The target was the DUF2591 domain-containing protein from Ruminococcus.

Target sequence: MLDTIRKLIDDMSKEYGEDFIWWDSSAFGFSSESIARFVNELKIELGPDDPFAADEIIMAAKCDANDDVLFYSPKLSELRIYHLTWSHCREKEGFPTCVRFESAESAATYIKQNFEEDYL

Starting minibinder: MRRRRQVSPAKVAELARTVRDKLIRHGDEEGLREFRRAEAEYERTGDANAYFRVLRRLNRPASPKYGD

Modelled complex:
Amino acid sequence: MLDTIRKLIDDMSKEYGEDFIWWDSSAFGFSSESIARFVNELKIELGPDDPFAADEIIMAAKCDANDDVLFYSPKLSELRIYHLTWSHCREKEGFPTCVRFESAESAATYIKQNFEEDYL
Amino acid sequence: MRRRRQVSPAKVAELARTVRDKLIRHGDEEGLREFRRAEAEYERTGDANAYFRVLRRLNRPASPKYGD
């Protein structure tokens, strides 16, 4: 799932060029420190009892047009785009907002449609 | 394949606020000068796509200055 979504994001980046807004965190060369900051911020905002934050979370990609980050949960076999608030604290119910995906293909379709609708 | 539409004013305003707040929070004086220059150019030309491109570059995660 993770390798598949990263490949699909890289393919879209090639198709749309410099106007594409998503960056594969493995291919783009994010530092381990930067990746840890995004993951830790999500865990803080969700709190320790949230099933998505309860175990390993992997940052898959980052949007440079807003505060959206794509995360993967190996345990849940699930991808989510979260809109981070950067409050550095547990957020109230309903935040951070997210979109859930059970497959790499559905996440890629959403990203492509959103980009074409709002940024082309 | 060319861009045909302007980015919406709402998306421009949201990203501009995000970028400005991050630059101020981290004391990035060079970034703030670039941001203010881009803002002035946008006010002069009305070219939202050009402004958005600068804002995205300032917000770009490829070399995240702040980890935010």
């Amino acid at each position: 799932m993770l390798d598949t979504i990263r490949k699909l994001i890289d393919d879209m980046s090639k198709e749309y060029g410099e106007d594409f807004i998503w960056w594969d965190s493995s291919a783009f060369g994010f530092s381990s420190e930067s990746i840890a900051r995004f993951v830790n911020e999500l865990k803080i905002e969700l709190g320790p009892d949230d099933p998505f934050a309860a175990d390993e979370i992997i940052m898959a990609a980052k949007c440079d047009a807003n505060d959206d980050v794509l995360f993967y949960s190996p345990k849940l076999s699930e991808l989510r785009i979260y809109h981070l608030t950067w409050s550095h604290c547990r957020e109230k119910e309903g935040f951070p907002t997210c979109v859930r995906f059970e497959s790499a293909e559905s996440a890629a379709t959403y990203i492509k449609q959103n980009f074409e609708e709002d940024y082309l | 394949m060319r861009r045909r539409r302007q980015v919406s004013p709402a998306k421009v305003a949201e990203l501009a606020r995000t970028v400005r707040d991050k630059l101020i929070r981290h004391g990035d004086e060079e970034g703030l000068r670039e941001f203010r220059r881009a803002e002035a150019e946008y006010e002069r030309t009305g070219d939202a796509n050009a402004y958005f491109r600068v804002l995205r570059r300032l917000n770009r995660p490829a070399s995240p200055k702040y980890g935010d």

All structures and effects on binding here were computed rather than measured, so treat them as plausible guesses.

## Variant 1: Arg5Met/Asn59Asp/Asp68His

The binder's Arg5 hydrogen-bonded to the target backbone at Glu116, Glu117 and Leu120, Asn59 did so at Asp64, and Asp68 rested against target Trp86. Carrying these changes, the binder formed a far weaker predicted interaction than the starting sequence. No reliable pose emerged, though Asp59 may have been repelled by target Asp64.

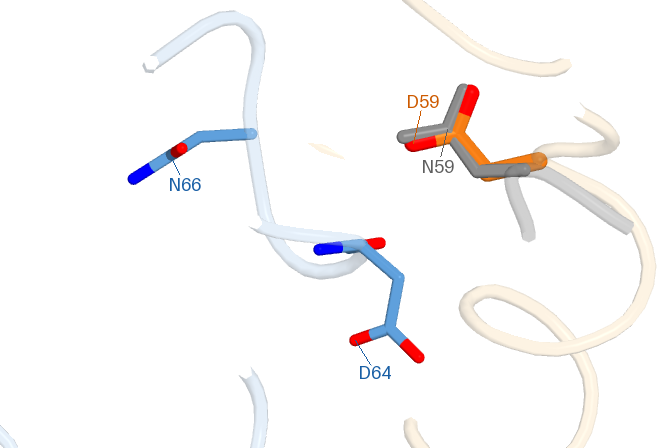
Asn59Asp overlaid on the earlier pose near Asp64 and Asn66, with the old side chain gray, the new one orange and target residues blue. In every panel, a dashed line is a polar contact in that particular model; the text follows the consensus of the predictions, so the two can differ.

## Variant 2: Lys11Arg/Arg53Val/Arg56Asp

Binder Lys11 touched target Tyr119 and salt-bridged to Asp118, while Arg53 had no steady partner. Arg56 salt-bridged to target Asp64, touched Ile21 and Ala65, and hydrogen-bonded to the Glu18 and Phe20 backbone. For this binder, the changes greatly hindered predicted binding. The complex could not be modelled confidently, but I suspect the charge reversal at 56, amid acidic target residues.

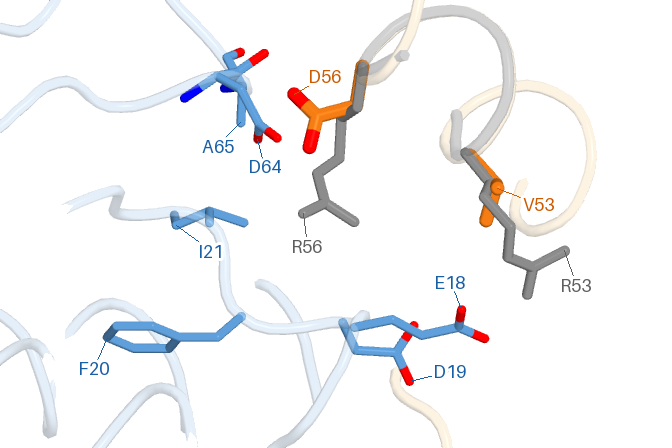
Arg56Asp and Arg53Val overlaid on the earlier pose near target Glu18, Asp19, Phe20 and Asp64.

## Variant 3: Arg5Lys/Arg60Gln

Binder Arg5 held the target's C-terminal backbone, and Arg60 lay against target Trp23 while pairing with Asp64. In this mutant, predicted binding was roughly preserved, and the starting sequence stayed the parent. Lys5 only leaned on target Leu120 and Gln60 made no lasting contact, so neither arginine seemed essential here.

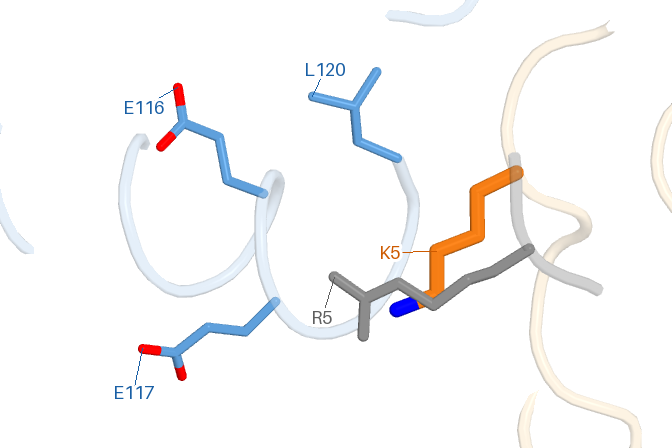
Arg5Lys beside target Glu116, Glu117 and Leu120.

## Variant 4: Pro64Leu

Pro64, in the binder's third helix, had no consistent target contact. With leucine there, the prediction was far tighter binding, and this became the parent sequence. Leu64 packed against target Phe30, and its backbone hydrogen-bonded to Ser31 and Ser34. Leucine probably supplied both a hydrophobic partner for the ring and the backbone NH that proline lacks.

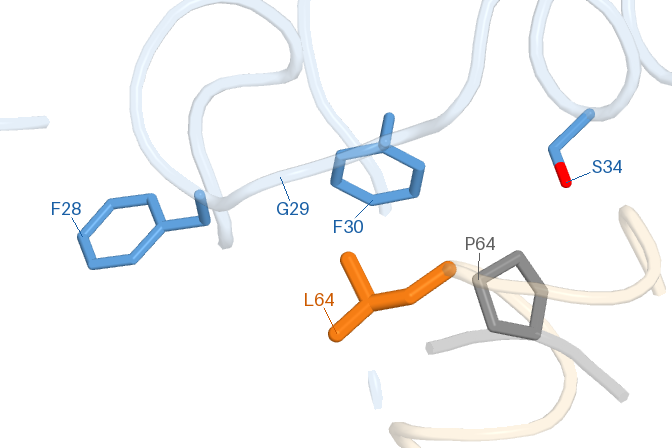
Pro64Leu beside target Phe28, Gly29, Phe30 and Ser34.

## Variant 5: Lys11Glu/Arg60Lys

Binder Lys11 lay against target Asp118 and Tyr119, and Arg60 engaged target Glu18, Trp23 and Asp64. When these changes were made, the binder was predicted to bind far worse than its parent. No dependable pose was found, but glutamate facing Asp118 would plausibly be repelled.

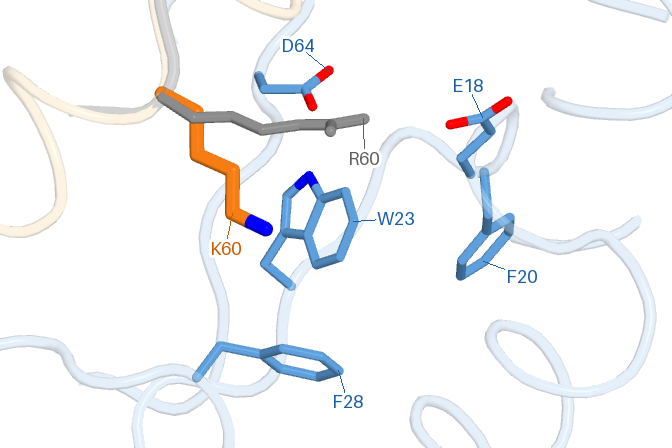
Arg60Lys near target Glu18, Trp23 and Asp64.

## Variant 6: Lys11Trp/Arg60Val

The same binder residues were changed, with Lys11 on target Asp118 and Tyr119 and Arg60 bridging to Asp64. Once both changes were in, computed affinity was far lower. The binder adopted another pose, with Trp11 against target Phe28, Phe30, Phe38, Lys62 and Asp64, and Val60 grazing Trp23. That aromatic patch may have drawn the tryptophan away from the original site.

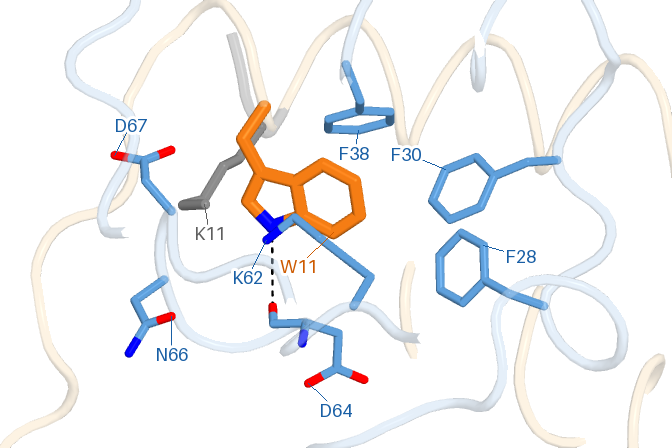
Lys11Trp near target Phe28, Phe30 and Phe38, with the old binder overlaid on the new pose.

## Variant 7: Asp21Arg/Asp68Glu

Asp21, in the binder's first helix, had no steady partner, and Asp68 in its tail touched target Trp86. Carrying both changes, the binder formed a stronger predicted interaction and became the parent sequence. Arg21 salt-bridged to target Asp67 and joined Glu68 on Trp86, while binder Thr18 gained a hydrogen bond to Asp67. A positive charge suited that acid, although neither change was tested alone.

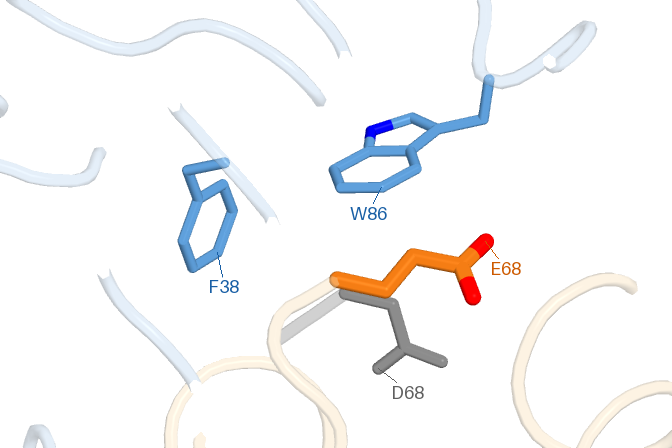
Asp68Glu beside target Phe38 and Trp86.

## Variant 8: Val7Tyr/Ser63Trp

Binder Val7 only brushed target Asp118, and Ser63 skimmed target Phe30, Ser34, Phe38 and Lys62. For this binder, the pair hindered predicted binding. Tyr7 reached target Tyr119 and Trp63 spread across Trp23, Phe30 and Phe38, but binder Arg56 lost contact with target Ile21. The bulky rings may have unsettled the surrounding fit.

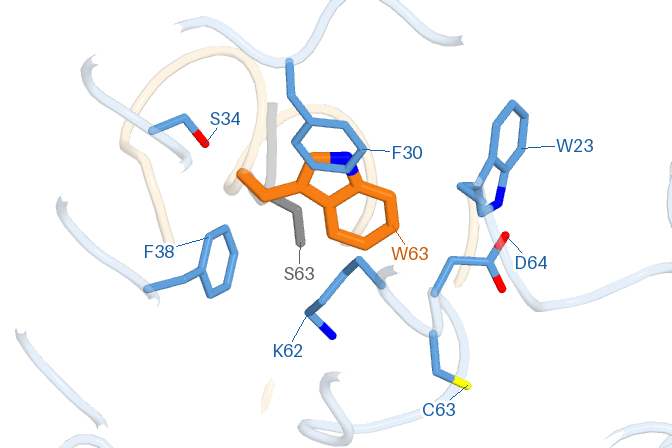
Ser63Trp among target Trp23, Phe30, Phe38 and Lys62.

## Variant 9: Lys11Ala/Arg21Met/Phe52His

Binder Lys11 and Arg21 paired with target Asp118 and Asp67, and Phe52 sat against target Ala65 and Tyr119. In this mutant, modelled binding was sharply diminished. His52 kept the same neighbours, but Ala11 and Met21 lost touch with the target, so the missing salt bridges were a likely cause.

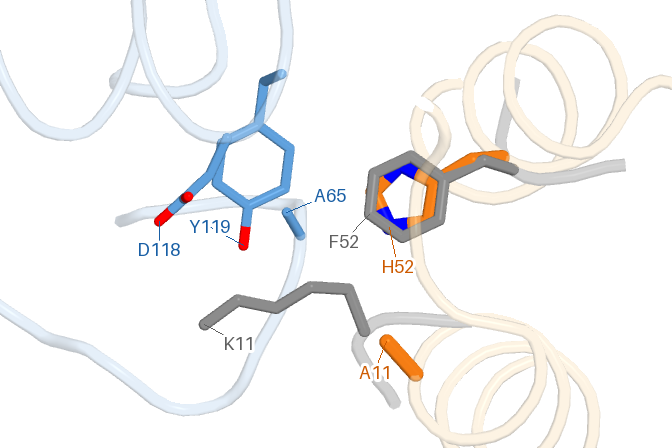
Phe52His and Lys11Ala near target Ala65, Asp118 and Tyr119.

## Variant 10: Val7Ile/Ser63Asp

Binder Val7 and Ser63 still made only glancing contacts. This pair was flagged as probably tighter in the prediction and became the parent sequence. Ile7 packed against target Tyr119, while Asp63 met target Phe38 and salt-bridged to Lys62. Either the added packing or the charge pairing could have been responsible.

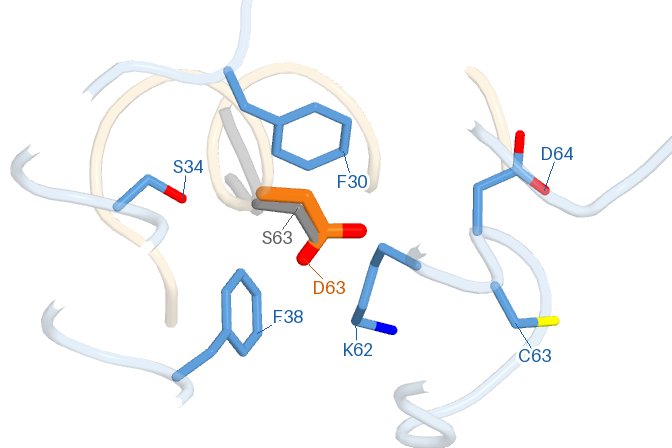
Ser63Asp among target Phe30, Ser34, Phe38 and Lys62.

## Variant 11: Lys11Arg/Arg21Leu/Arg25Asn

Along the binder's first helix, Lys11 paired with target Asp118, Arg21 paired with Asp67, and Arg25 hydrogen-bonded to His88. With these changes made, the binder was expected to bind far worse. Arg11 kept its salt bridge, whereas Leu21 and Asn25 had no lasting contacts, which pointed toward the two lost arginines.

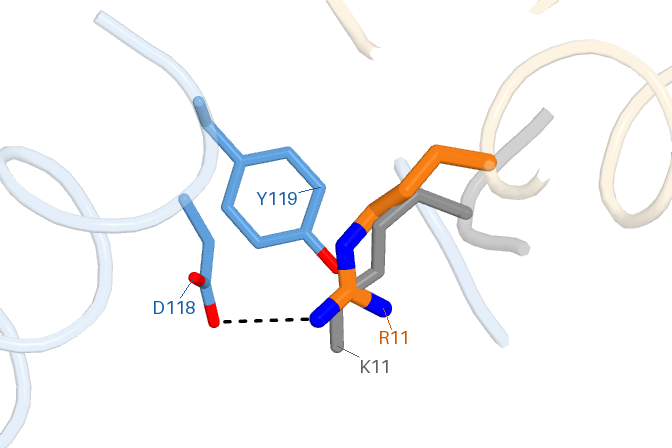
Lys11Arg beside target Asp118 and Tyr119.

## Variant 12: Glu68Pro

The binder's terminal Glu68 lay on target Trp86 and hydrogen-bonded to His88. Once proline was in the sequence, predicted affinity was lower. Pro68 touched target Phe38 and Trp86 but gave up the hydrogen bond, suggesting that a polar, more flexible residue fitted better.

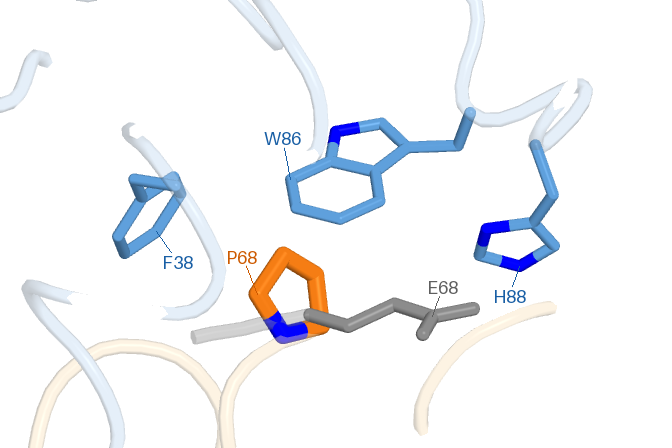
Glu68Pro near target Phe38, Trp86 and His88.

## Variant 13: Thr18Phe

Binder Thr18 sat against target Asp67 and hydrogen-bonded to it. Carrying Thr18Phe, the binder formed a far weaker modelled interaction than the parent sequence. Phe18 contacted target Asn66 and Asp67 without that bond. The ring probably covered a carboxylate while offering it no polar partner.

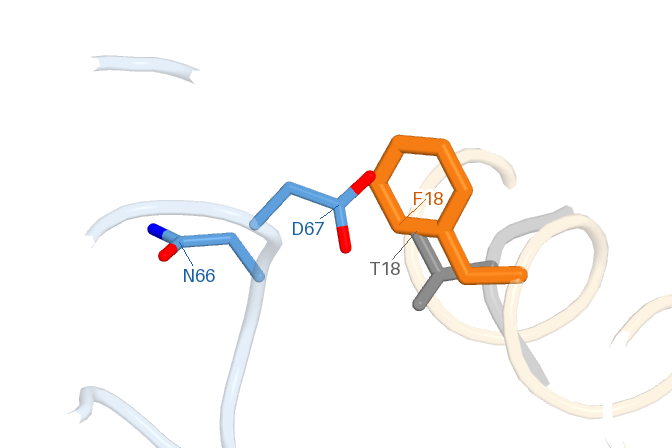
Thr18Phe beside target Asn66 and Asp67.

## Variant 14: Arg25Lys/Asp63Lys

Binder Arg25 hydrogen-bonded to target His88, and Asp63 touched target Phe38 and paired with Lys62. For this binder, the two lysines severely hindered predicted binding. Lys25 kept the His88 bond, while Lys63 left Phe38 and lay against target Trp23, Lys62 and Asp64. Placing a like charge beside Lys62 was the likelier problem.

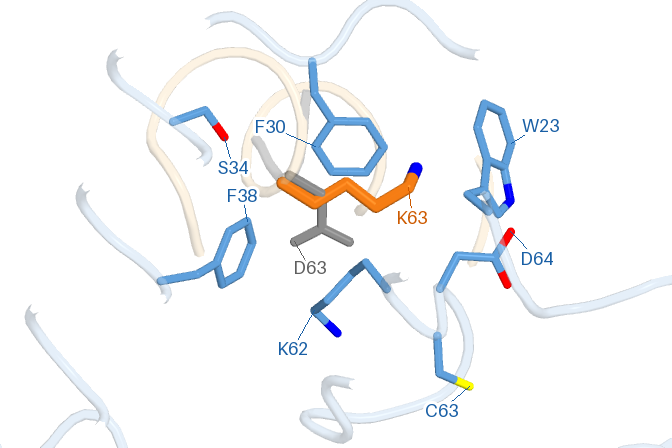
Asp63Lys among target Trp23, Phe38, Lys62 and Asp64.

## Variant 15: Pro61Val/Asp63Ile/Glu68Ser

Binder Pro61 had no steady contact, Asp63 paired with target Lys62, and Glu68 met target Trp86 and His88. In this mutant, predicted binding was enhanced, making it the parent sequence. Val61 stayed unengaged, Ile63 nestled against target Phe30, Phe38, Lys62 and Asp64, and the Ser68 backbone hydrogen-bonded to Trp86. Binder Lys22 also gained a salt bridge to target Asp67. Hydrophobic packing may have outweighed the lost charge pair at 63, though no change was isolated.

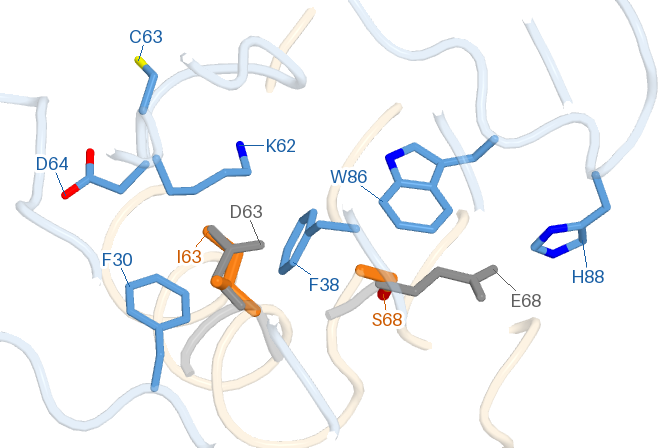
Asp63Ile and Glu68Ser near target Phe30, Phe38, Lys62 and Trp86.

## Variant 16: Arg5Lys/Arg60Thr/Tyr66Gln

Binder Arg5 hydrogen-bonded to the target's Leu120 backbone, Arg60 engaged target Trp23, Phe28 and Asp64, and Tyr66 grazed target Arg37. With these changes made, the binder was predicted to bind worse. Lys5 hardly reached the target, Thr60 kept only Phe28, and Gln66 met Trp86. The lost arginine contacts may have mattered in this parent, but similar losses were tolerated in variant 3, so the cause remained unclear.

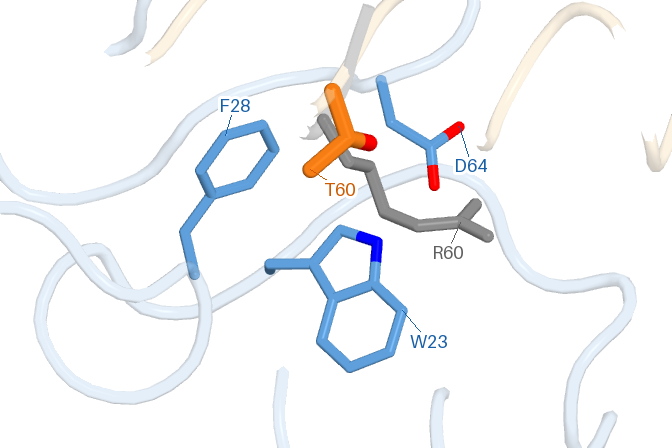
Arg60Thr beside target Trp23, Phe28 and Asp64.

## What the predictions favored

The best design was variant 15, predicted to bind far better than the start. It carried Val7Ile/Asp21Arg/Pro61Val/Ser63Ile/Pro64Leu/Asp68Ser.

Final sequence: MRRRRQISPAKVAELARTVRRKLIRHGDEEGLREFRRAEAEYERTGDANAYFRVLRRLNRVAILKYGS

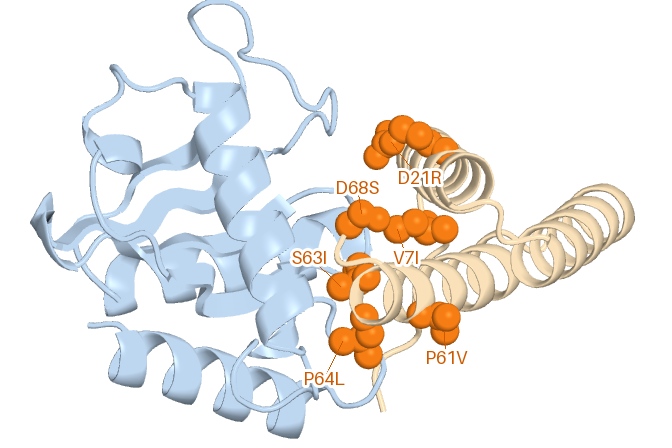
The final complex, with the target pale blue, the binder pale orange and side chains that differ from the start as orange spheres.

The predictions favored basic and hydrogen-bonding side chains opposite the target's acids: binder Lys11 at Asp118, Arg56 at Asp64, and Thr18, Arg21 and Lys22 around Asp67, with Arg25 reaching the Trp86 backbone. Binder Arg60 also paired with Asp64 but was replaceable early on. Of these positions, only 18 was changed alone.

They also favored medium-sized aliphatic residues against the target's aromatic rings: binder Leu64 and Ile63 on the patch formed by Phe28, Phe30 and Phe38, and Ile7 joining Phe52 on Tyr119. Leu64 had the clearest support. Binder position 63 also accepted aspartate, and position 68 suited a polar residue beside target Trp86.

On the binder, the predictions argued against proline at 64 or 68 and phenylalanine at 18. Less certainly, because the changes came in groups, they disfavored acids at 56 or 59, lysine or tryptophan at 63, removing Arg21, and every replacement tried for Lys11.